# Editing a nanobody against a bacterial ferredoxin subunit

The binder covers a patch of strands, loops and a short helical stretch, where hydrophobic side chains lie beside acidic and small polar ones. This surface belongs to the ferredoxin subunit of a bacterial non-heme iron oxygenase, and the binder is a nanobody of 124 residues. Every structure and binding outcome here comes from computer prediction, and none from experiment.

Target sequence: MARFVKVADVGEVPPGTVKLVFVEGFPVALYNVEGQVYATDDTCTHDEASMSEGKLTGPVIKCYLHGAEYDVRTGKVLRMPAVAPLNTHAVKVEGKEIWVSLDGQGQGGGSL

Starting nanobody: QVQLVESGGSLVQPGGSLRLSCAASGRLSRFKVVGWFRQAPGKEREFVAAIYIRDGITNYADSAKGRFTLSRDNTKNTVYLQMNSLKPDDTAVYYCAALFLGRGMTPAEGRWYWGQGTQVTVSS

Co-folded model of the target and the binder:
């Protein structure tokens, strides 16, 4: 059974933004794409850059250091130099709270 | 290759305080996260607190909030856990853990390195 941890309130992640959160010490980036919240590992697969410091355009996150791009909904690499996808994590929204599980890979985003 | 050495575990009365130390064999800047987990007899290991090394951002389990404080000393490559208002339920082996995500690694290839643990016992 998947274990969810509360990581933020919905108001902390406005549309079009990315936020760094921690799931029991593990760094995770939350993305709000038009009212849907997605989660990936915060560490760029090409380098050590924080994805939460990147630029989010629609569902595309651009790493600030070398310009790797990923689809935040799937973790898929969209632009070199990245080769490996970002791990995605399950998100659920209950009331005003955002919860993340590291146990279930890539279940898609949670509706706000 | 990575060594983490915990110290400071002791027997203490309820309401007391302890300070745990975790000394790393190399620079703390090599790690993404350093933190503390604990395991009581017959229970699963559980998260206590962690610090994101680059930014100094801390994260605490609900059981630790308001009572425990993480800090670090980069010159000694050491992370500290100050534990106040200790309760019998805090009795456990406390493990230092460090998350290493090296250049060129995927997040799935990242590894938690663990110390050997230090015993904390809260008993009258």
């Amino acid at each position: 059974m998947a274990r969810f941890v509360k990581v933020a309130d919905v108001g902390e992640v406005p549309p079009g933004t990315v936020k760094l959160v921690f799931v029991e010490g593990f760094p995770v980036a939350l993305y709000n794409v038009e009212g849907q919240v997605y989660a990936t590992d915060d560490t760029c697969t090409h380098d050590e850059a924080s994805m939460s410091e990147g630029k989010l355009t629609g569902p595309v996150i651009k790493c600030y250091l070398h310009g790797a791009e990923y689809d935040v909904r799937t973790g898929k690499v969209l632009r070199m130099p990245a080769v490996a996808p970002l791990n995605t994590h399950a998100v659920k929204v209950e009331g005003k709270e955002i919860w993340v599980s590291l146990d279930g890979q890539g279940q898609g985003g949670g509706s706000l | 290759q990575v060594q983490l050495v915990e110290s400071g575990g002791s027997l203490v009365q309820p309401g007391g305080s302890l300070r745990l130390s975790c000394a790393a064999s190399g620079r703390l800047s090599r790690f993404k996260v350093v933190g503390w987990f604990r395991q009581a007899p017959g229970k699963e290991r559980e998260f206590v607190a962690a610090i994101y090394i680059r930014d100094g951002i801390t994260n605490y389990a609900d059981s630790a909030k308001g009572r425990f404080t993480l800090s670090r000393d980069n010159t000694k490559n050491t992370v500290y856990l100050q534990m106040n208002s200790l309760k019998p339920d805090d009795t456990a082996v406390y493990y230092c853990a460090a998350l290493f995500l090296g250049r060129g690694m995927t997040p799935a290839e990242g590894r938690w390195y663990w110390g050997q643990g230090t015993q904390v016992t809260v008993s009258s």

Residues are numbered sequentially along each chain, with no antibody numbering scheme. At the start, the nanobody's CDR2 loop covers the target's L20 and F22 and reaches its E53. CDR1 meets the target's P27 and T43, CDR3 meets F26, D41, T43 and T45, and the binder's framework residue F47 rests against target E24 and G25.

All edits are to the binder. Each mutant is made from and compared with the reference, meaning the best design so far.

## 1. What do L101K and A108W do in CDR3?

The mutant ranks far worse, and the model cannot place it reliably. In the reference, L101 lies against target T43 and A108 grazes target N87. Lysine brings charge to a nonpolar contact and tryptophan needs much more room than alanine, so either could disturb the fit.

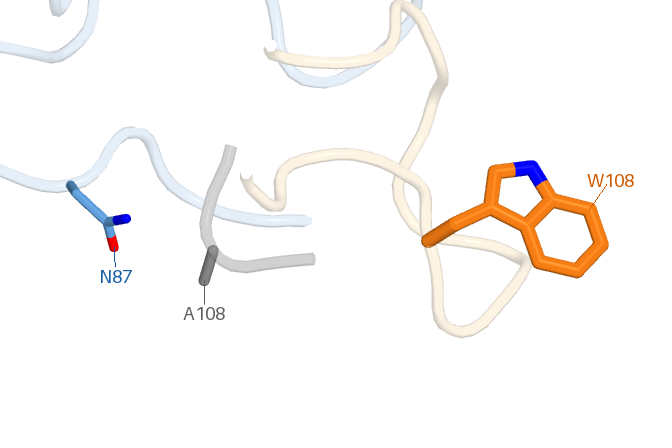
A108W laid onto the earlier pose near target N87, with the old side chain gray, the new one orange and the target blue. Only one of the repeated predictions is pictured each time, with dashes for its possible hydrogen bonds; some don't hold up in repeat predictions, and the text doesn't count them.

## 2. How does the binder respond to V33I and R54A?

Predicted affinity decreases sharply, and no dependable pose emerges. Alanine removes the salt bridge from CDR2's R54 to target E53, while isoleucine enlarges a CDR1 side chain already touching target P27. Lost charge pairing and crowding are both plausible causes.

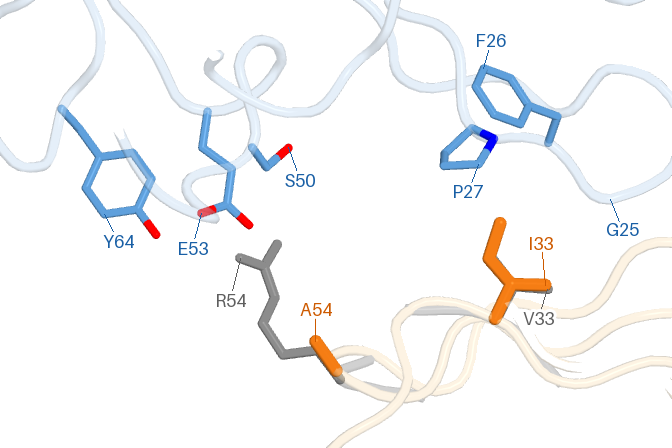
V33I and R54A laid onto the earlier pose, with target P27, S50 and E53.

## 3. What follows from D55R and F100H?

This mutant ranks far better and becomes the reference. D55 in CDR2 holds a negative charge close to the target's negative E53. Arginine replaces that repulsion with a salt bridge and also hydrogen-bonds to target S50, while the binder's Y52 gains contact with target D42. Position 100 in CDR3 has no lasting contact either way, so the charge reversal is the likelier cause, though it is not tested alone.

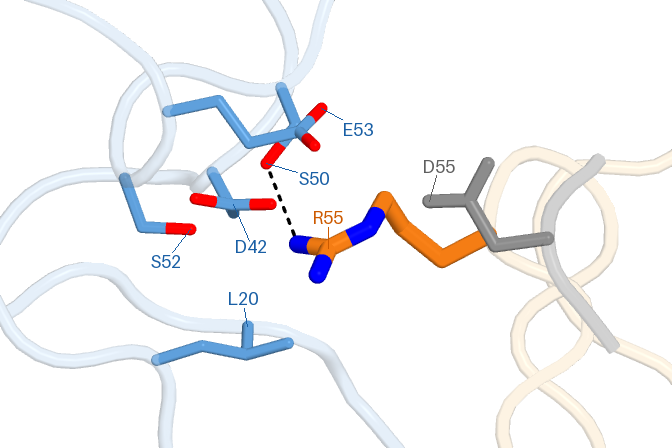
D55R with target D42, S50 and E53, the old binder laid onto the new pose.

## 4. How do R55D, P107A and E109T fare together?

They rank far worse. Aspartate again faces target E53, and the binder's Y52 loses its hydrogen bond to target D42. In CDR3, A107 keeps proline's contact with target F26 and bonds to D41 through its backbone, but no longer reaches N87. Position 109 stays clear of the target. The returning repulsion probably hurts, although a looser loop without proline may contribute.

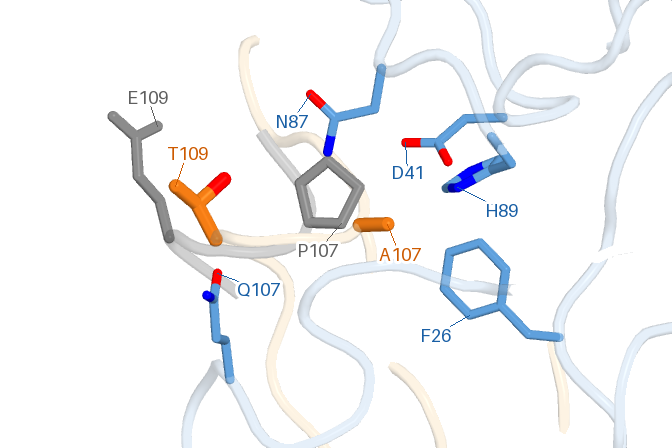
P107A and E109T near target F26, D41 and N87.

## 5. What happens with L99H and A108V?

There is a large decrease in predicted affinity, and the pose is uncertain. L99 in CDR3 normally sits against target F26, a hydrophobic pairing that the more polar histidine may serve poorly. Valine adds branching where A108 only brushes target Q105 and Q107.

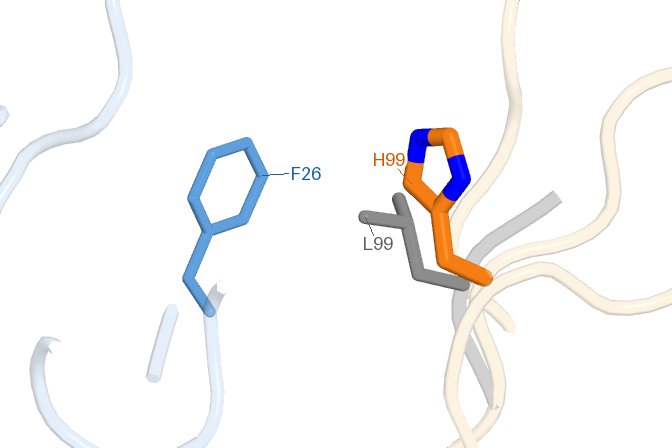
L99H laid onto the earlier pose beside target F26.

## 6. Where does a mutant with I57T, G104N and A108V rank?

It falls far below the reference, without a trustworthy pose. Threonine offers less hydrophobic surface than I57 of CDR2, which covers target F22. G104 in CDR3 shares a backbone hydrogen bond with target T45, perhaps in a shape that asparagine adopts less easily. A108V, at the rim, also belongs to the previous mutant and could be involved in both results.

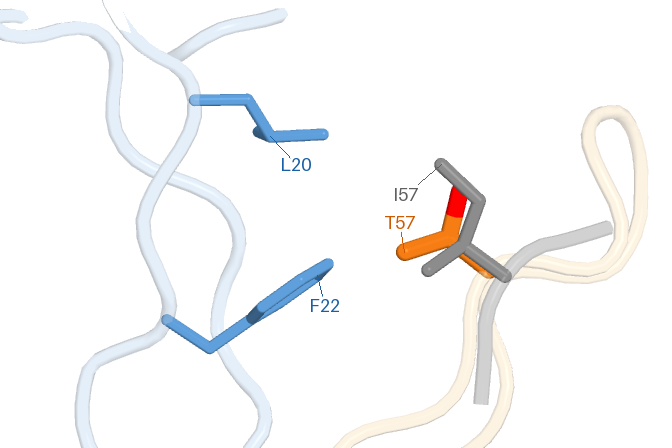
I57T laid onto the earlier pose near target L20 and F22.

## 7. What is the effect of V33S and N59M?

The mutant ranks worse. In CDR1, serine trades valine's contact with target P27 for a hydrogen bond to the backbone of target G25. In CDR2, methionine keeps asparagine's contact with target F22 and adds G25. Elsewhere, the binder's Y52 loses contact with target D42, and R55 no longer rests against target S50. Those losses may outweigh new contacts, including a salt bridge from the binder's K32 to target E48.

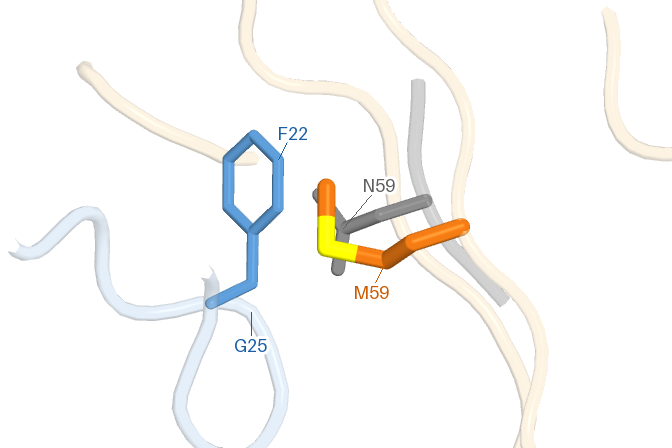
N59M beside target F22 and G25.

## 8. What comes of combining Y52F, L99F and A108L?

Predicted affinity decreases steeply, and the model finds no convincing placement. The reference's Y52 nestles among target L20, F22, P27 and D42 and hydrogen-bonds to D42, a bond phenylalanine cannot make. The other edits add bulk beside target F26 and at the rim, so the missing hydroxyl is only one candidate.

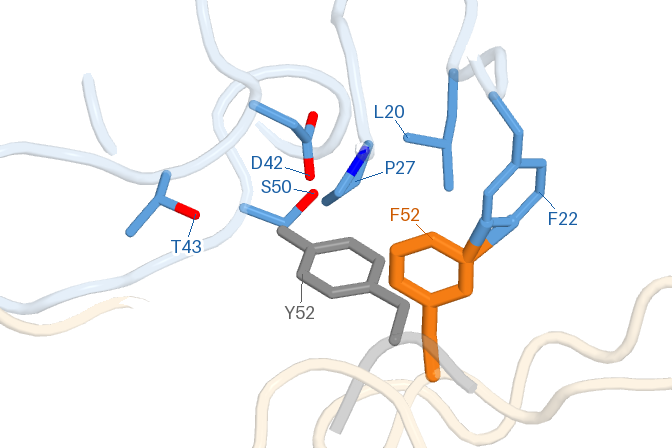
Y52F with target L20, F22, P27 and D42.

## 9. How does the pair K32N and E109S compare?

It ranks better, and both edits are carried forward. Asparagine in CDR1 keeps lysine's hydrogen bond to target T43 but gives up contact with P27, and the binder's L101 settles against T43. Position 109 has no steady partner before or after. A short polar residue may fit more neatly at position 32, but the contacts explain the gain only weakly.

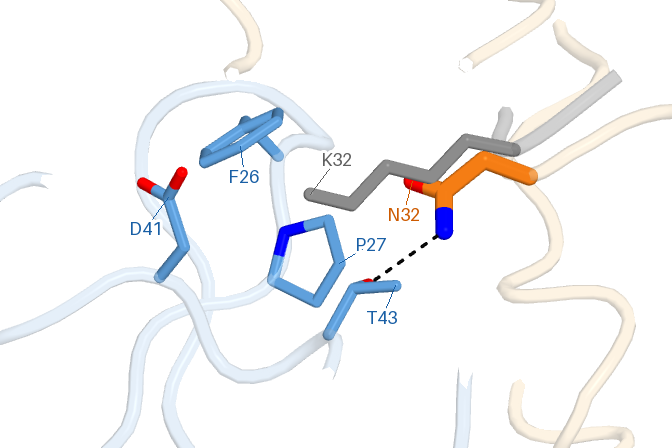
K32N near target P27, D41 and T43.

## 10. What do Y52W, N59L and P107G change?

They give a much worse ranking and an unreliable pose. Tryptophan is larger than Y52 and lacks its hydroxyl for target D42. Leucine cannot reproduce the side-chain hydrogen bond from N59 to the backbone of target G25. Glycine removes the proline ring that meets target F26 and D41. Any of these could account for the result.

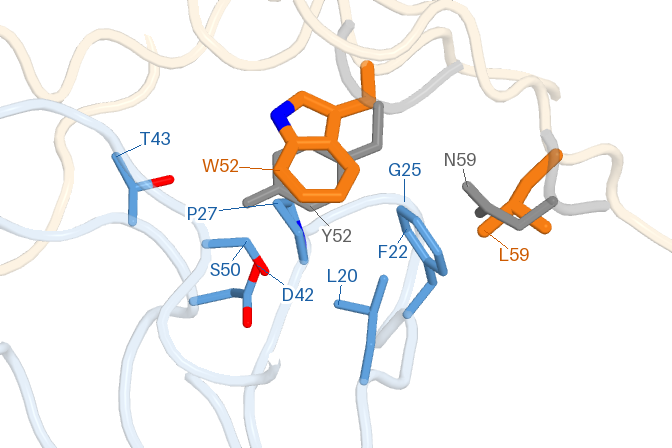
Y52W and N59L near target F22, G25 and D42.

## 11. Where do M105S and R111Y leave the design?

Predicted affinity is essentially unchanged, so the reference stays. Neither CDR3 position holds a steady contact with the target before or after editing. That probably explains why such different side chains are tolerated.

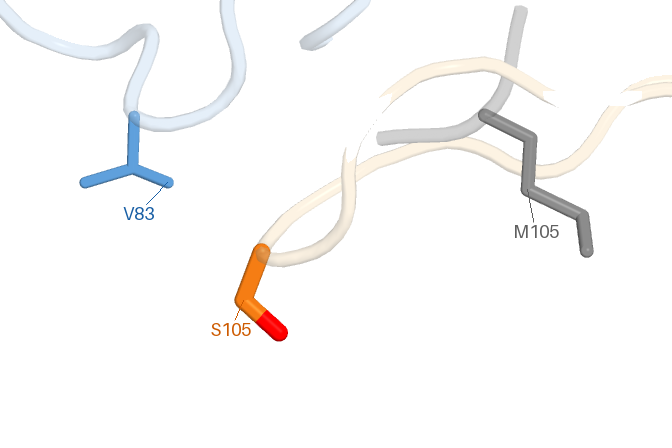
M105S near target V83, the old binder laid onto the new pose.

## 12. How does the target receive Y52R and P107R?

The mutant ranks far worse, and its pose shifts. R52 forms a salt bridge with target D42 and a hydrogen bond to the backbone of E48, but abandons tyrosine's contacts with target F22 and P27. R107 leaves target F26 and only skims D41. The binder's N32 and R55 also lose hydrogen bonds to target T43 and S50. Even on an acidic surface, added positive charge seems a poor exchange for well-fitted rings.

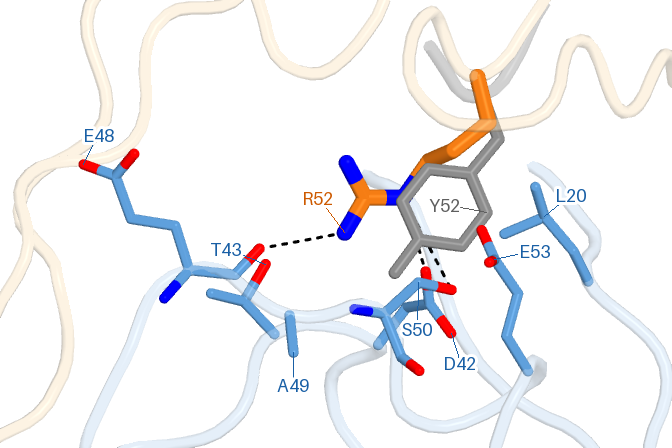
Y52R with target L20, D42, E48 and S50, the old binder laid onto the new pose.

## 13. What results from R55D, P107A and R111Y?

A large decrease in predicted affinity results, along with a shifted pose. The reference's R55 pairs with target E53 and hydrogen-bonds to S50 and S52, whereas aspartate merely grazes target L20. A107 keeps target F26 but loses D41, and position 111 stays out of contact. The binder's R54 takes over bonds to S50 and E53 without rescuing the mutant. As in mutant 4, R55D comes with P107A, so their effects cannot be separated.

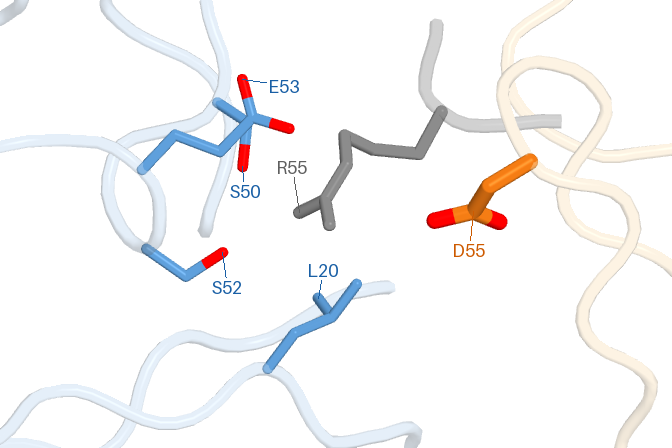
R55D near target L20, S50, S52 and E53.

## 14. How do Y52F and R55Y perform in CDR2?

They rank far worse, leaving the binder's position unresolved. Phenylalanine drops Y52's hydrogen bond to target D42, and tyrosine cannot replace R55's salt bridge to target E53. Losing both probably leaves CDR2 poorly anchored on the acidic side of the patch.

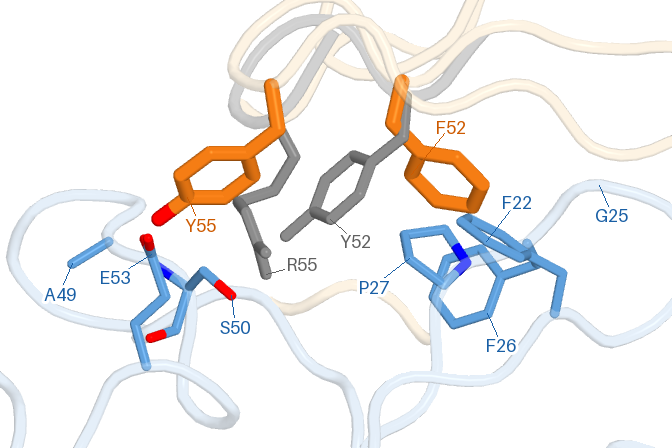
R55Y and Y52F laid onto the earlier pose, with target F22, P27, S50 and E53.

## 15. What about Y52W with R103T?

Predicted affinity decreases greatly, and no credible pose is found. R103 in CDR3 has only glancing contact with target T45 and H46, while Y52 is closely surrounded by target L20, F22, P27 and D42. That makes the bulkier tryptophan the likelier cause, though a change in CDR3 cannot be excluded.

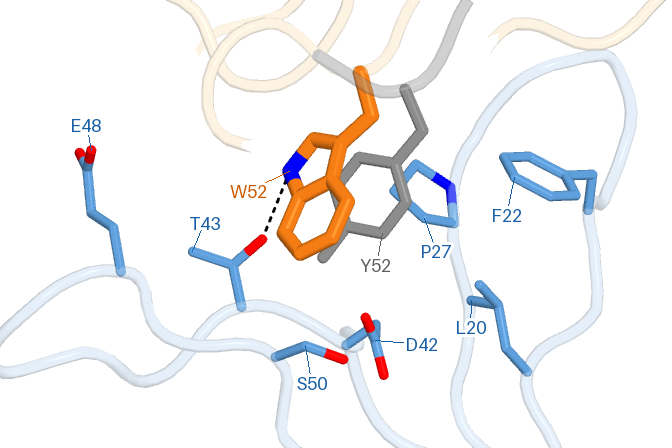
Y52W among target L20, F22, P27 and D42.

## 16. What do V33S, L101Y and R111Y do as a set?

Predicted affinity increases, and this mutant becomes the reference. Y101 in CDR3 keeps leucine's contact with target T43 and adds a hydrogen bond to target D41. S33 touches target P27 more lightly than valine does, and Y111 has no lasting partner. The binder's R54 and A108 gain contact with target A49 and T45 respectively, while G104 loses its backbone bond to T45. The other two edits appeared earlier in mutants that brought no gain, which points to L101Y without isolating it.

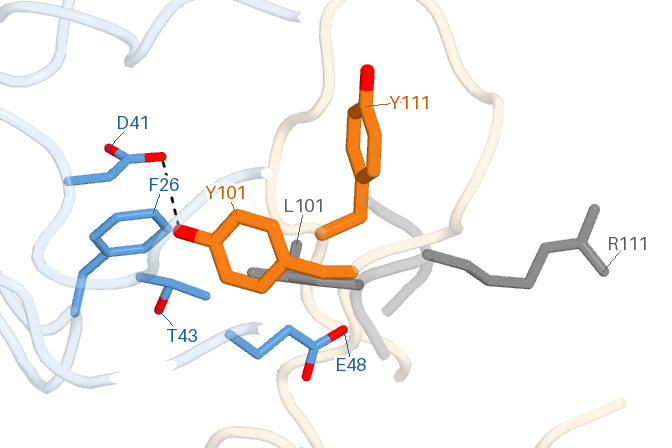
L101Y and R111Y with target F26, D41, T43 and E48.

## 17. How does a mutant carrying N59V, S109R and W112Y rank?

It ranks far worse, with no well-defined pose. Valine puts a branched, nonpolar group where N59 meets target F22. In CDR3, arginine adds length and charge where S109 brushes target N87, and tyrosine shrinks the W112 ring lying against target G25. The contacts do not single out a cause.

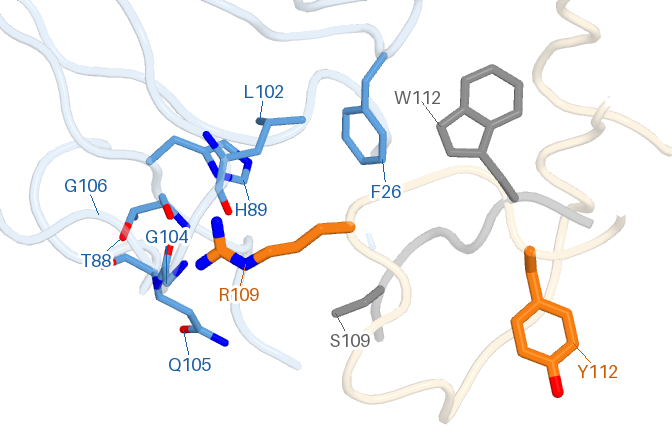
S109R and W112Y laid onto the earlier pose, with target F26, T88 and H89.

## 18. What happens to the interface with Y52V and N59Q?

Predicted affinity decreases substantially, and the pose moves. Valine retains only target F22 among tyrosine's partners, losing L20, P27 and the bond to D42. Q59 keeps F22 and hydrogen-bonds to the backbone of target G25, but the binder's R54 loses its bonds to the backbone of target D47 and E48. Valine seems too small to hold CDR2 in place.

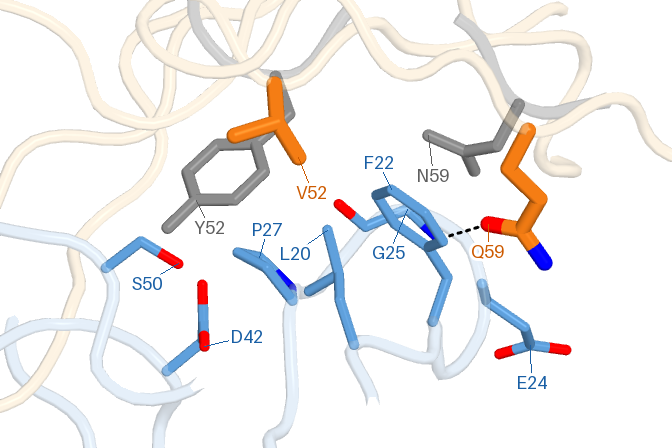
Y52V and N59Q with target L20, F22, G25, P27 and D42.

## 19. What do N32K and Y101L bring?

The mutant ranks worse and adopts a shifted pose. Both edits restore starting residues. K32 exchanges asparagine's hydrogen bond to target T43 for contact with P27 and a salt bridge to D41. L101 loses tyrosine's hold on target D41 and T43 and lies against E48 instead. This supports N32 and Y101 as a pair, without showing which matters more.

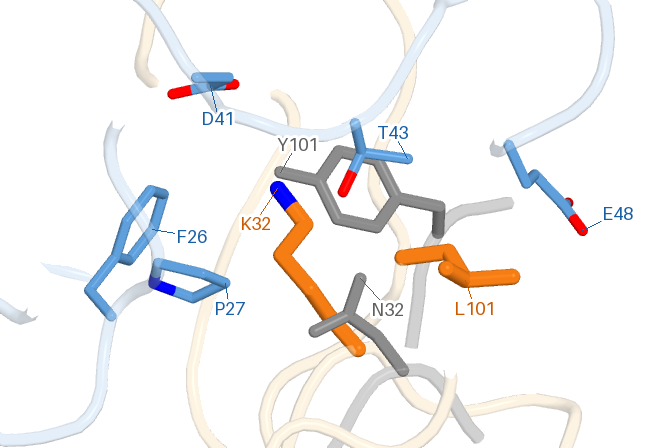
Y101L and N32K near target P27, D41, T43 and E48.

## The resulting design

The best design overall is mutant 16, which carries K32N, V33S, D55R, F100H, L101Y, E109S and R111Y. It ranks far better than the start, and its interface is predicted with confidence.

Final nanobody: QVQLVESGGSLVQPGGSLRLSCAASGRLSRFNSVGWFRQAPGKEREFVAAIYIRRGITNYADSAKGRFTLSRDNTKNTVYLQMNSLKPDDTAVYYCAALHYGRGMTPASGYWYWGQGTQVTVSS

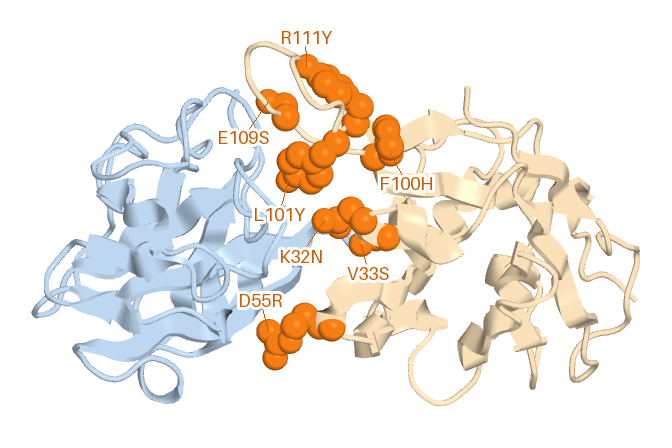
The whole final complex, with the target pale blue, the binder pale orange and side chains that differ from the start as orange spheres.

## What does this target want from a binder?

The predictions favor a CDR2 that serves both the hydrophobic and the acidic parts of the patch. Tyrosine at binder position 52 covers target L20, F22 and P27 while bonding to D42. Arginine at 55 pairs with target E53 and bonds to S50 and S52, and arginine at 54 reaches the backbone of target D47 and E48. Hydrophobic I57 and small, polar N59 flank target F22.

Around this core, the favored binder has N32 bonding to target T43, Y101 bonding to D41 and L99 against F26. Its F47 and W112 lay aromatic rings against target G25. It also keeps proline at 107 and a small alanine at 108, while positions 105 and 111 appear tolerant.

The predictions argue against an acidic residue facing target E53, replacing Y52 or P107, and adding bulk at 108, although each was tried only alongside other edits. They also caution against trading a close fit for a new salt bridge, since several mutants gain one and still rank worse.